Designing a minibinder against a TIGR02453 family protein

A tryptophan on a loop is the landmark of this site on our target, a TIGR02453 family protein from Flavobacteriales. Beside it lie strands rich in aromatic side chains and loops bearing lysine and arginine. Every structure and outcome here is a computer prediction, unconfirmed by experiment.

The target: MIDSKVFKFLNDIKSNNNREWFNTNKQRYKWSLEQIKNSIVELVELMNSHDKIENYKIFRIYRDVRFSKNKTPYKNNFGISLVREKPKLRGGYYLHIEPSNSFSAVGFWQPEKDDLFRIRKEIELDGKEFSDVISSKLITKKWGNLIGDSLKSSPRGFSKDHGYITLLRRKSFLFKKNYTDQEVVSKDFIDKLNHDFLVTRIFLDYMSNLLTTDLNGISLIK

The starting binder, 64 residues long: MSFFDFDKDEINFLAMMLDAMGVGSGSSDDDDDDEEDIERIAKALAEYMGAEYYEDALEWLKKR

Computed backbone of the complex, before any changes:
């Protein structure tokens, strides 16, 4: 459960986004951060029954506005990443807590060139298996379809006429799920998150194996 | 703590979230990022992580 006073604080930041107000209300920030930490510790404990989460990070509330047109010095959100045990477990989990805009995300945003090539070779050789994993009813019922950016045409070295050309054009491989404010403050929210992340394990495990082996299935990890 | 001490999958999620909030990255003609997109994402990462990470984020994005 994320305490509703965390949302009250984030709304008040949005309405009073200046250093004077924040300094006066700094104890509310410290309290809110502690509530987030307690909830994330609970989530990690639940998730470690089925995954290996080696660390988490709660991103800072402060913004660096030097390059931004928006000069507000603070975020009105808490961003959280859960880090899977490296080097064997790839991909990760992101949770975003923001009034009217809370969501979680799982997967791989714009993998590096070598990783993207390895993914595309797998799709070229066995696109059906890749498609079956991302289209499993467990995932699609809770998360919907895979999202992310794509090329307009075939990647270099891959046929435009390939049966899985739509997958081959992908540059990112993500699932995203939105949550209402009511869901976030509910007593069962942390249990809901754990279950939502659990159903993505078939995808994350498939990708982890793919990204840690060569095309012959031999481990790249030494 | 250096930018390169962050997990690359974690940084990718943050970059995706920042890109979606401020940039409509739909489709492109090839896999190479252009210089303006790289700089925009590095600035967004520095905004959320701290200005001390800007040059490292820029270098990381260029090497991808």
């Amino acid at each position: 459960m994320i305490d509703s006073k965390v949302f009250k604080f984030l709304n008040d930041i949005k309405s009073n986004n200046n250093r004077e107000w924040f300094n006066t209300n700094k104890q509310r920030y410290k309290w809110s951060l502690e509530q987030i930490k307690n909830s994330i510790v609970e989530l990690v404990e639940l998730m470690n029954s089925h995954d290996k989460i080696e660390n988490y990070k709660i991103f800072r509330i402060y913004r660096d506005v030097r390059f931004s047109k928006n000069k507000t010095p603070y975020k009105n959100n808490f961003g959280i990443s859960l880090v899977r045990e490296k080097p064997k477990l790839r991909g990760g989990y992101y949770l975003h807590i923001e009034p009217s805009n809370s969501f979680s995300a799982v997967g791989f945003w714009q993998p590096e060139k070598d990783d993207l090539f390895r993914i595309r070779k797998e799709i070229e050789l066995d696109g059906k298996e890749f498609s079956d994993v991302i289209s499993s009813k467990l995932i699609t019922k809770k998360w919907g379809n895979l999202i992310g950016d794509s090329l307009k045409s075939s990647p270099r070295g891959f046929s435009k006429d390939h049966g899985y050309i739509t997958l081959l054009r992908r540059k990112s491989f993500l699932f995203k799920k939105n949550y209402t404010d009511q869901e976030v403050v509910s007593k069962d929210f942390i249990d809901k998150l754990n279950h939502d992340f659990l159903v993505t394990r078939i995808f994350l495990d498939y990708m982890s194996n793919l990204l840690t082996t060569d095309l012959n299935g031999i481990s790249l990890i030494k | 703590m250096s930018f390169f001490d962050f997990d690359k999958d974690e940084i990718n999620f943050l970059a995706m979230m920042l890109d979606a909030m401020g940039v409509g990255s739909g489709s492109s003609d090839d896999d190479d990022d252009d210089e303006e997109d790289i700089e925009r994402i590095a600035k967004a990462l520095a905004e959320y992580m701290g200005a001390e990470y800007y040059e490292d984020a820029l270098e990381w994005l260029k090497k991808r």

Mutations are always in the binder, and each variant is built on and compared with the current lead, the best design so far.

Loop residue S28 grazes the target around K152, while Y54 in helix 3 rests on target F67. Do S28I and Y54K weaken or strengthen predicted binding?

Result: They weaken it, and we keep the starting design. The variant cannot be placed reliably. Losing the aromatic contact with F67 is a plausible cause, but S28I may share the blame.

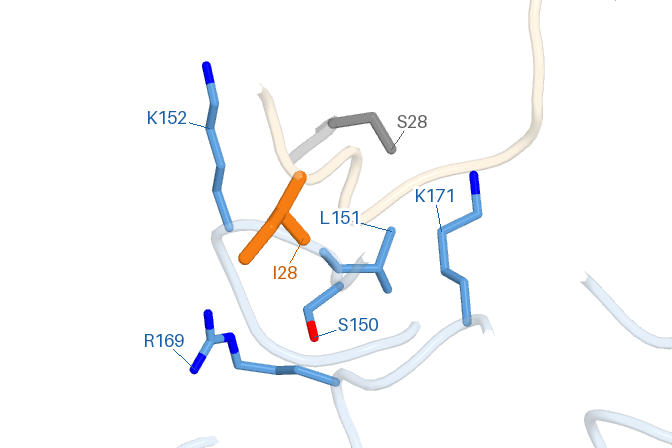
S28I overlaid on the earlier pose, with the old side chain gray, the new one orange, and target residues including S150, L151 and K152 blue. Here and below, any dashes link polar atoms that lie close in one sampled model; a bond that most other predictions lack is treated as absent in the text.

N12 in helix 1 touches target W109 and hydrogen-bonds to its backbone; loop residue S27 brushes target S150 and K152. Were the binder to carry N12D and S27I, how would it fare?

Result: Likely on par with the current lead, which stays. Aspartate keeps the contact but loses the hydrogen bond. I27 now leans on target K152, and binder D29 forms a salt bridge to that lysine, perhaps compensating.

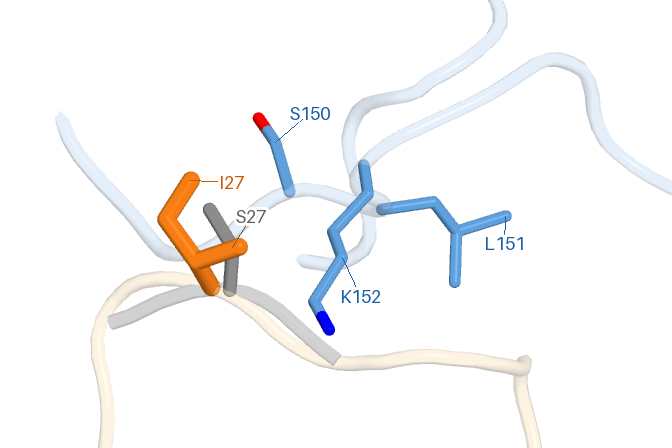
S27I beside target S150, L151 and K152.

L14 in helix 1 lies against target F59, and loop residue S25 has no lasting partner. If we swap in L14W and S25G, does the binder hold on any differently?

Result: Not really; the predicted hold is about the same, and neither is kept. Tryptophan also meets F59, so its extra bulk seems to add little.

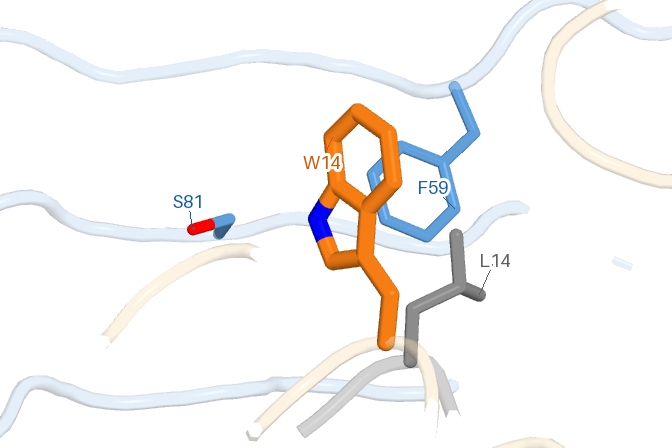
L14W with target F59 and S81.

F13 in helix 1 covers target G92, Y93, Y94, V106 and G107. Y48 in helix 2 touches target K75 and makes a backbone hydrogen bond to it. With F13N and Y48E, is binding tightened or loosened?

Result: Greatly tightened, by the look of the prediction, and this becomes the current lead. The binder shifts, with N13 hydrogen-bonding to target S81 and the backbone of L82 and Y93. E48 gains a salt bridge to target K75 and a backbone hydrogen bond with R60. An amide suits exposed backbone groups and an acid suits lysine, so either mutation could drive the gain.

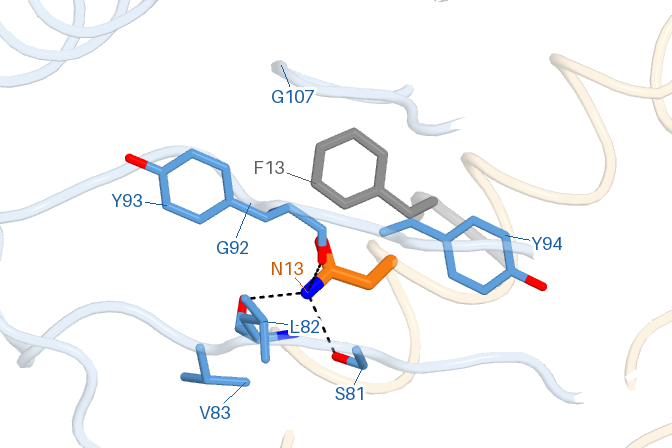
F13N among target S81, L82, G92, Y93 and Y94.

In helix 1, D9 touches target V83 and forms a salt bridge with K86, while E10 lies along target K57. Are D9E and E10M predicted to improve on the current lead?

Result: No, a step backward, so both are dropped. M10 reaches more of the target, including Y56 and V83, but E9 loses the salt bridge. That charge pair may matter more than the added surface.

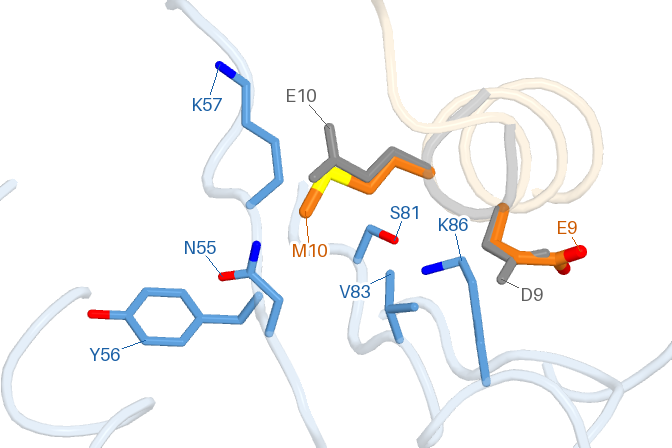
D9E and E10M near target Y56, K57, V83 and K86.

M21 in helix 1 nestles against target H96 and F103, and A46 in helix 2 meets target F67. Do M21E and A46Y weaken or strengthen binding?

Result: They weaken it sharply in the prediction and are discarded. No dependable arrangement emerges to explain why. A charge beside aromatic rings could be costly, as could tyrosine's bulk in an alanine's space.

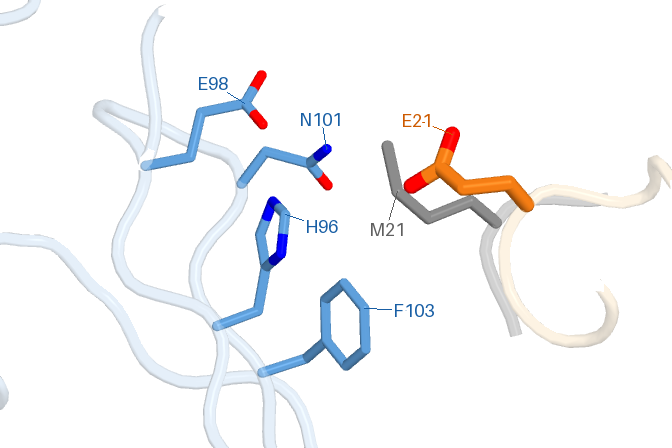
M21E overlaid on the earlier pose, near target H96, E98 and F103.

M21 has those same partners, loop residue D29 touches target K152, and the terminal R64 hydrogen-bonds to the target backbone at W109 and Q110. How would a binder carrying M21Q, D29E and R64A fare?

Result: Likely far worse than the current lead, which stands. Its position on the target is uncertain, and with several contacts altered together, we cannot single out a cause.

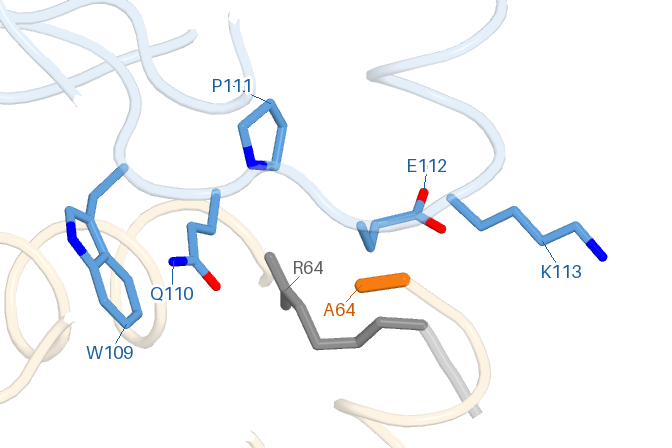
R64A beside target W109, Q110 and E112.

N13 bonds to target S81, L82 and Y93, while E48 pairs with target K75. If we swap in N13Q and E48Y, does the hold change?

Result: Yes, the binder is predicted to lose much of its hold, so neither is kept. Glutamine retains the bonds to S81 and L82 but loses G92 and Y93, and tyrosine gives up the salt bridge. The shorter amide, the acid, or both appear important.

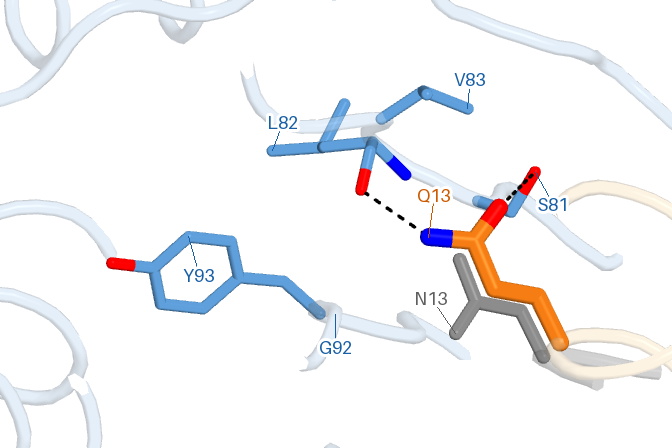
N13Q with target S81, L82, G92 and Y93.

M17 in helix 1 contacts target Y94. In helix 2, I41 sits against target W109 and M49 skims target R60. With M17G, I41Y and M49L, is binding tightened or loosened?

Result: Tightened, as modelled, and all three enter the current lead. G17 only grazes Y94 and F103, while Y41 and L49 keep their predecessors' partners. Binder E10 gains contact with target F59. A ring against W109 or extra room at position 17 might help, but the contacts do not settle it.

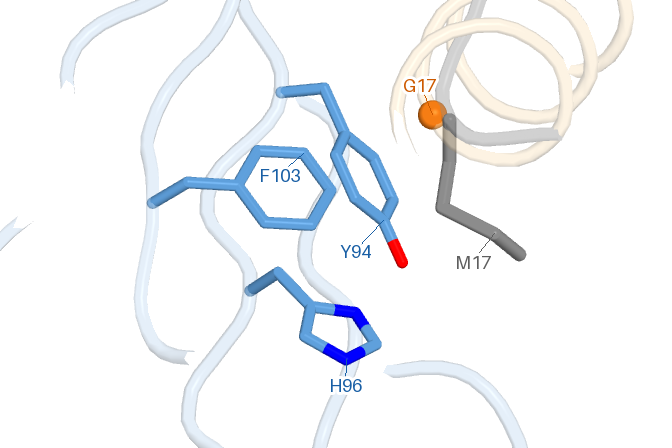
M17G near target Y94, H96 and F103.

E10 now lies against target K57 and F59, whereas loop residue D30 has no regular partner. Are E10N and D30S predicted to be an improvement?

Result: No, a large step backward, and the current lead stays. The variant has no trustworthy placement. Suspicion falls on E10N, which shortens and neutralizes an interface side chain, though it is not tested alone.

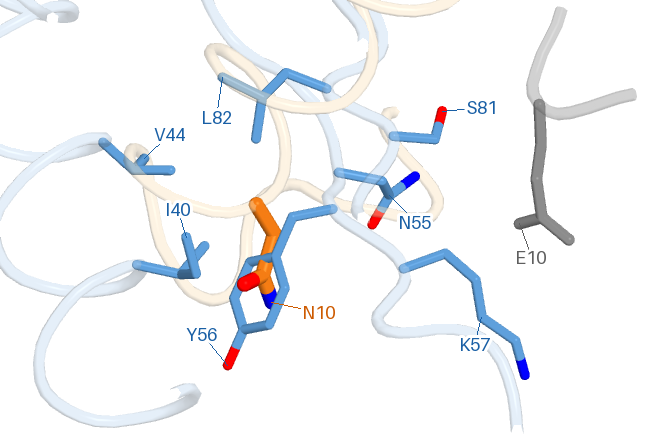
E10N overlaid on the earlier pose, near target N55, Y56 and K57.

A15 in helix 1 touches target W109, M21 meets target H96 and F103, and loop residue D34 makes no consistent contact. Do A15L, M21E and D34S weaken or strengthen predicted binding?

Result: They weaken it greatly and are set aside. L15 still touches W109, but E21 leaves both rings and merely brushes target N77. Losing that hydrophobic contact with nothing to replace it may explain the drop.

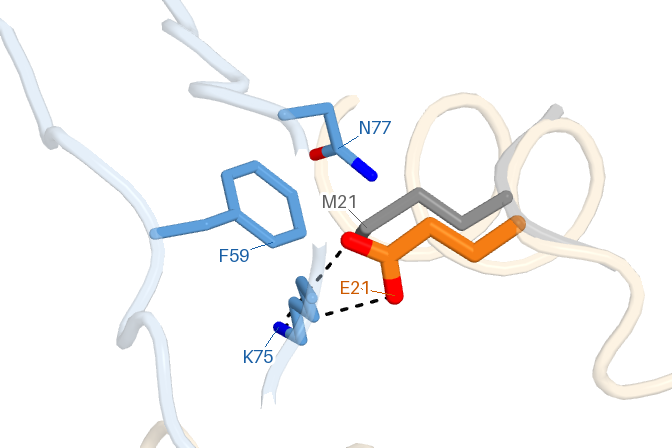
M21E with the old binder overlaid on the new pose, near target F59, K75 and N77.

Consider E10 again, on target K57 and F59, along with G26, a loop residue without a stable contact. Were the binder to carry E10N and G26S, how would it fare?

Result: Likely far worse than the current lead, which we retain. Again the binder cannot be placed with confidence, and the recurrence strengthens the case against E10N.

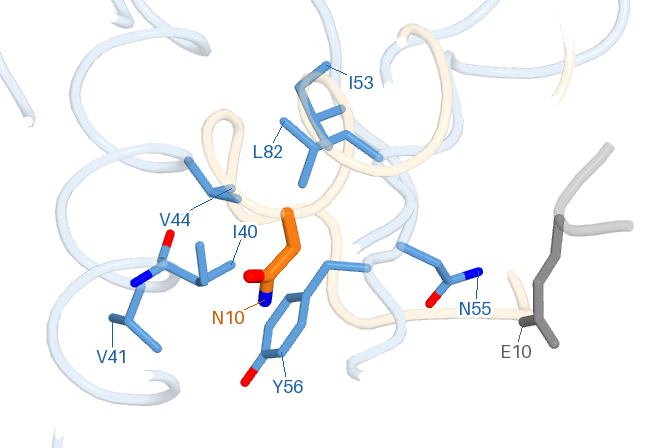
E10N overlaid on the earlier pose, with target I53, N55, Y56 and L82.

Along helix 1, E10 meets target K57 and F59, A15 meets W109, and M21 meets H96 and F103. If we swap in E10N, A15L and M21E, does the binder hold on differently?

Result: Yes, its predicted hold falls steeply, and nothing carries forward. There is no reliable structure to inspect, but the outcome matches the other E10N variants.

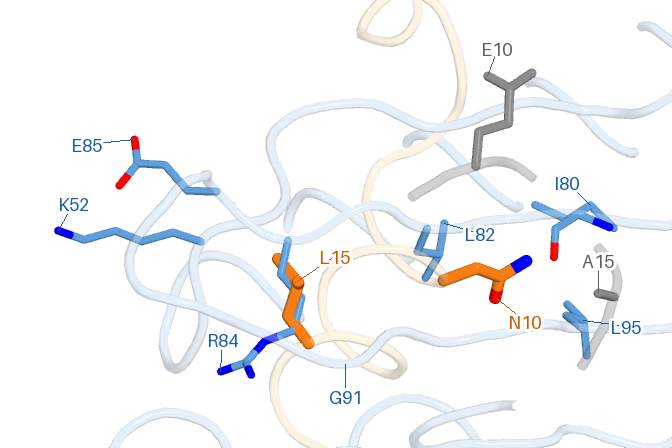
E10N and A15L overlaid on the earlier pose, with target I80, L82, R84 and G91.

A20 in helix 1 touches target F103 and K176, M21 rests on H96 and F103, and D30 remains unengaged. With A20I, M21E and D30S, is predicted binding tightened or loosened?

Result: Seemingly neither, so the current lead stands. I20 adds target A105, and E21 stays on F103 despite the like charge of target E98 nearby. Glutamate at position 21 can therefore be tolerated, perhaps because isoleucine supplies compensating hydrophobic contact.

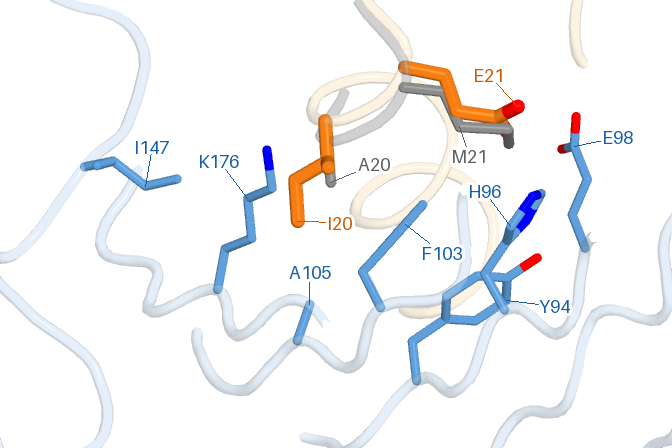
A20I and M21E among target H96, E98, F103, A105 and K176.

A15 sits on target W109, while loop residues G26 and S27 have no settled partners. Are A15L, G26S and S27D predicted to improve on the current lead?

Result: No, roughly equal, and they are not adopted. Leucine keeps the W109 contact, suggesting that A15L is not the main cause of the earlier losses.

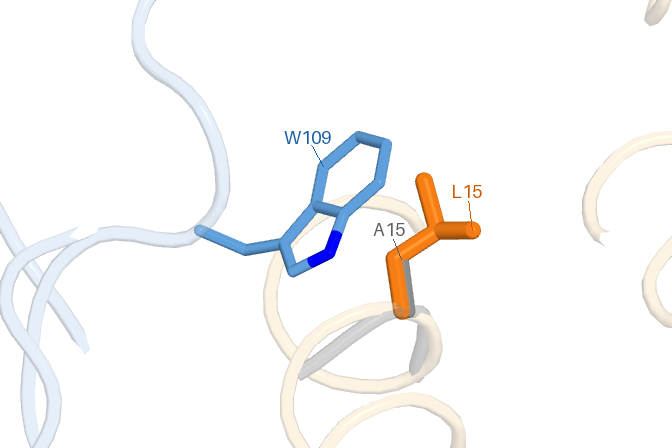
A15L against target W109.

The best design overall carries F13N, M17G, I41Y, Y48E and M49L. It is predicted to bind far better than the start, with a confidently modelled interface.

Its sequence: MSFFDFDKDEINNLAMGLDAMGVGSGSSDDDDDDEEDIERYAKALAEELGAEYYEDALEWLKKR

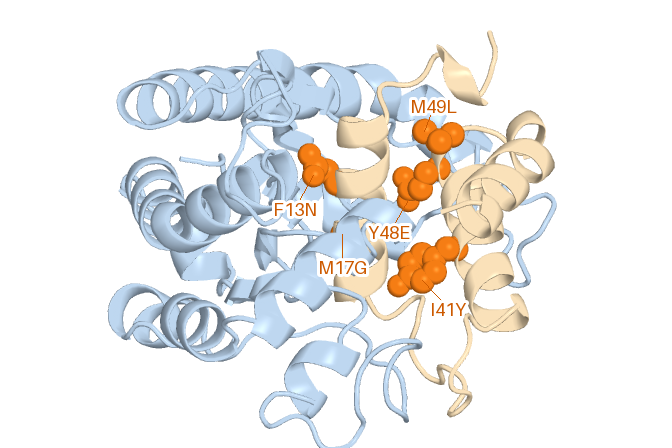
The final complex, with the target pale blue, the binder pale orange, and side chains that differ from the start as orange spheres.

What, then, does this target want? The predictions favor a short amide at binder position 13, bonding to target S81 and nearby backbone, together with an acid at 48 facing target K75. They favor keeping aspartate at 9 for target K86 and glutamate at 10 against target K57 and F59.

Around these polar contacts, they favor hydrophobic surfaces on the target's rings: binder L14 on F59, M16 on Y93, A20 and M21 on F103, A15 and Y41 on W109, and Y54 on F67. Y41 is supported only as a package with G17 and L49. Larger side chains at 14 and 15 seem tolerated without benefit, as do the changes tried at loop positions 25 to 27.

The predictions argue against asparagine at 10, glutamine at 13 combined with tyrosine at 48, and a polar residue at 21 without compensating contact nearby.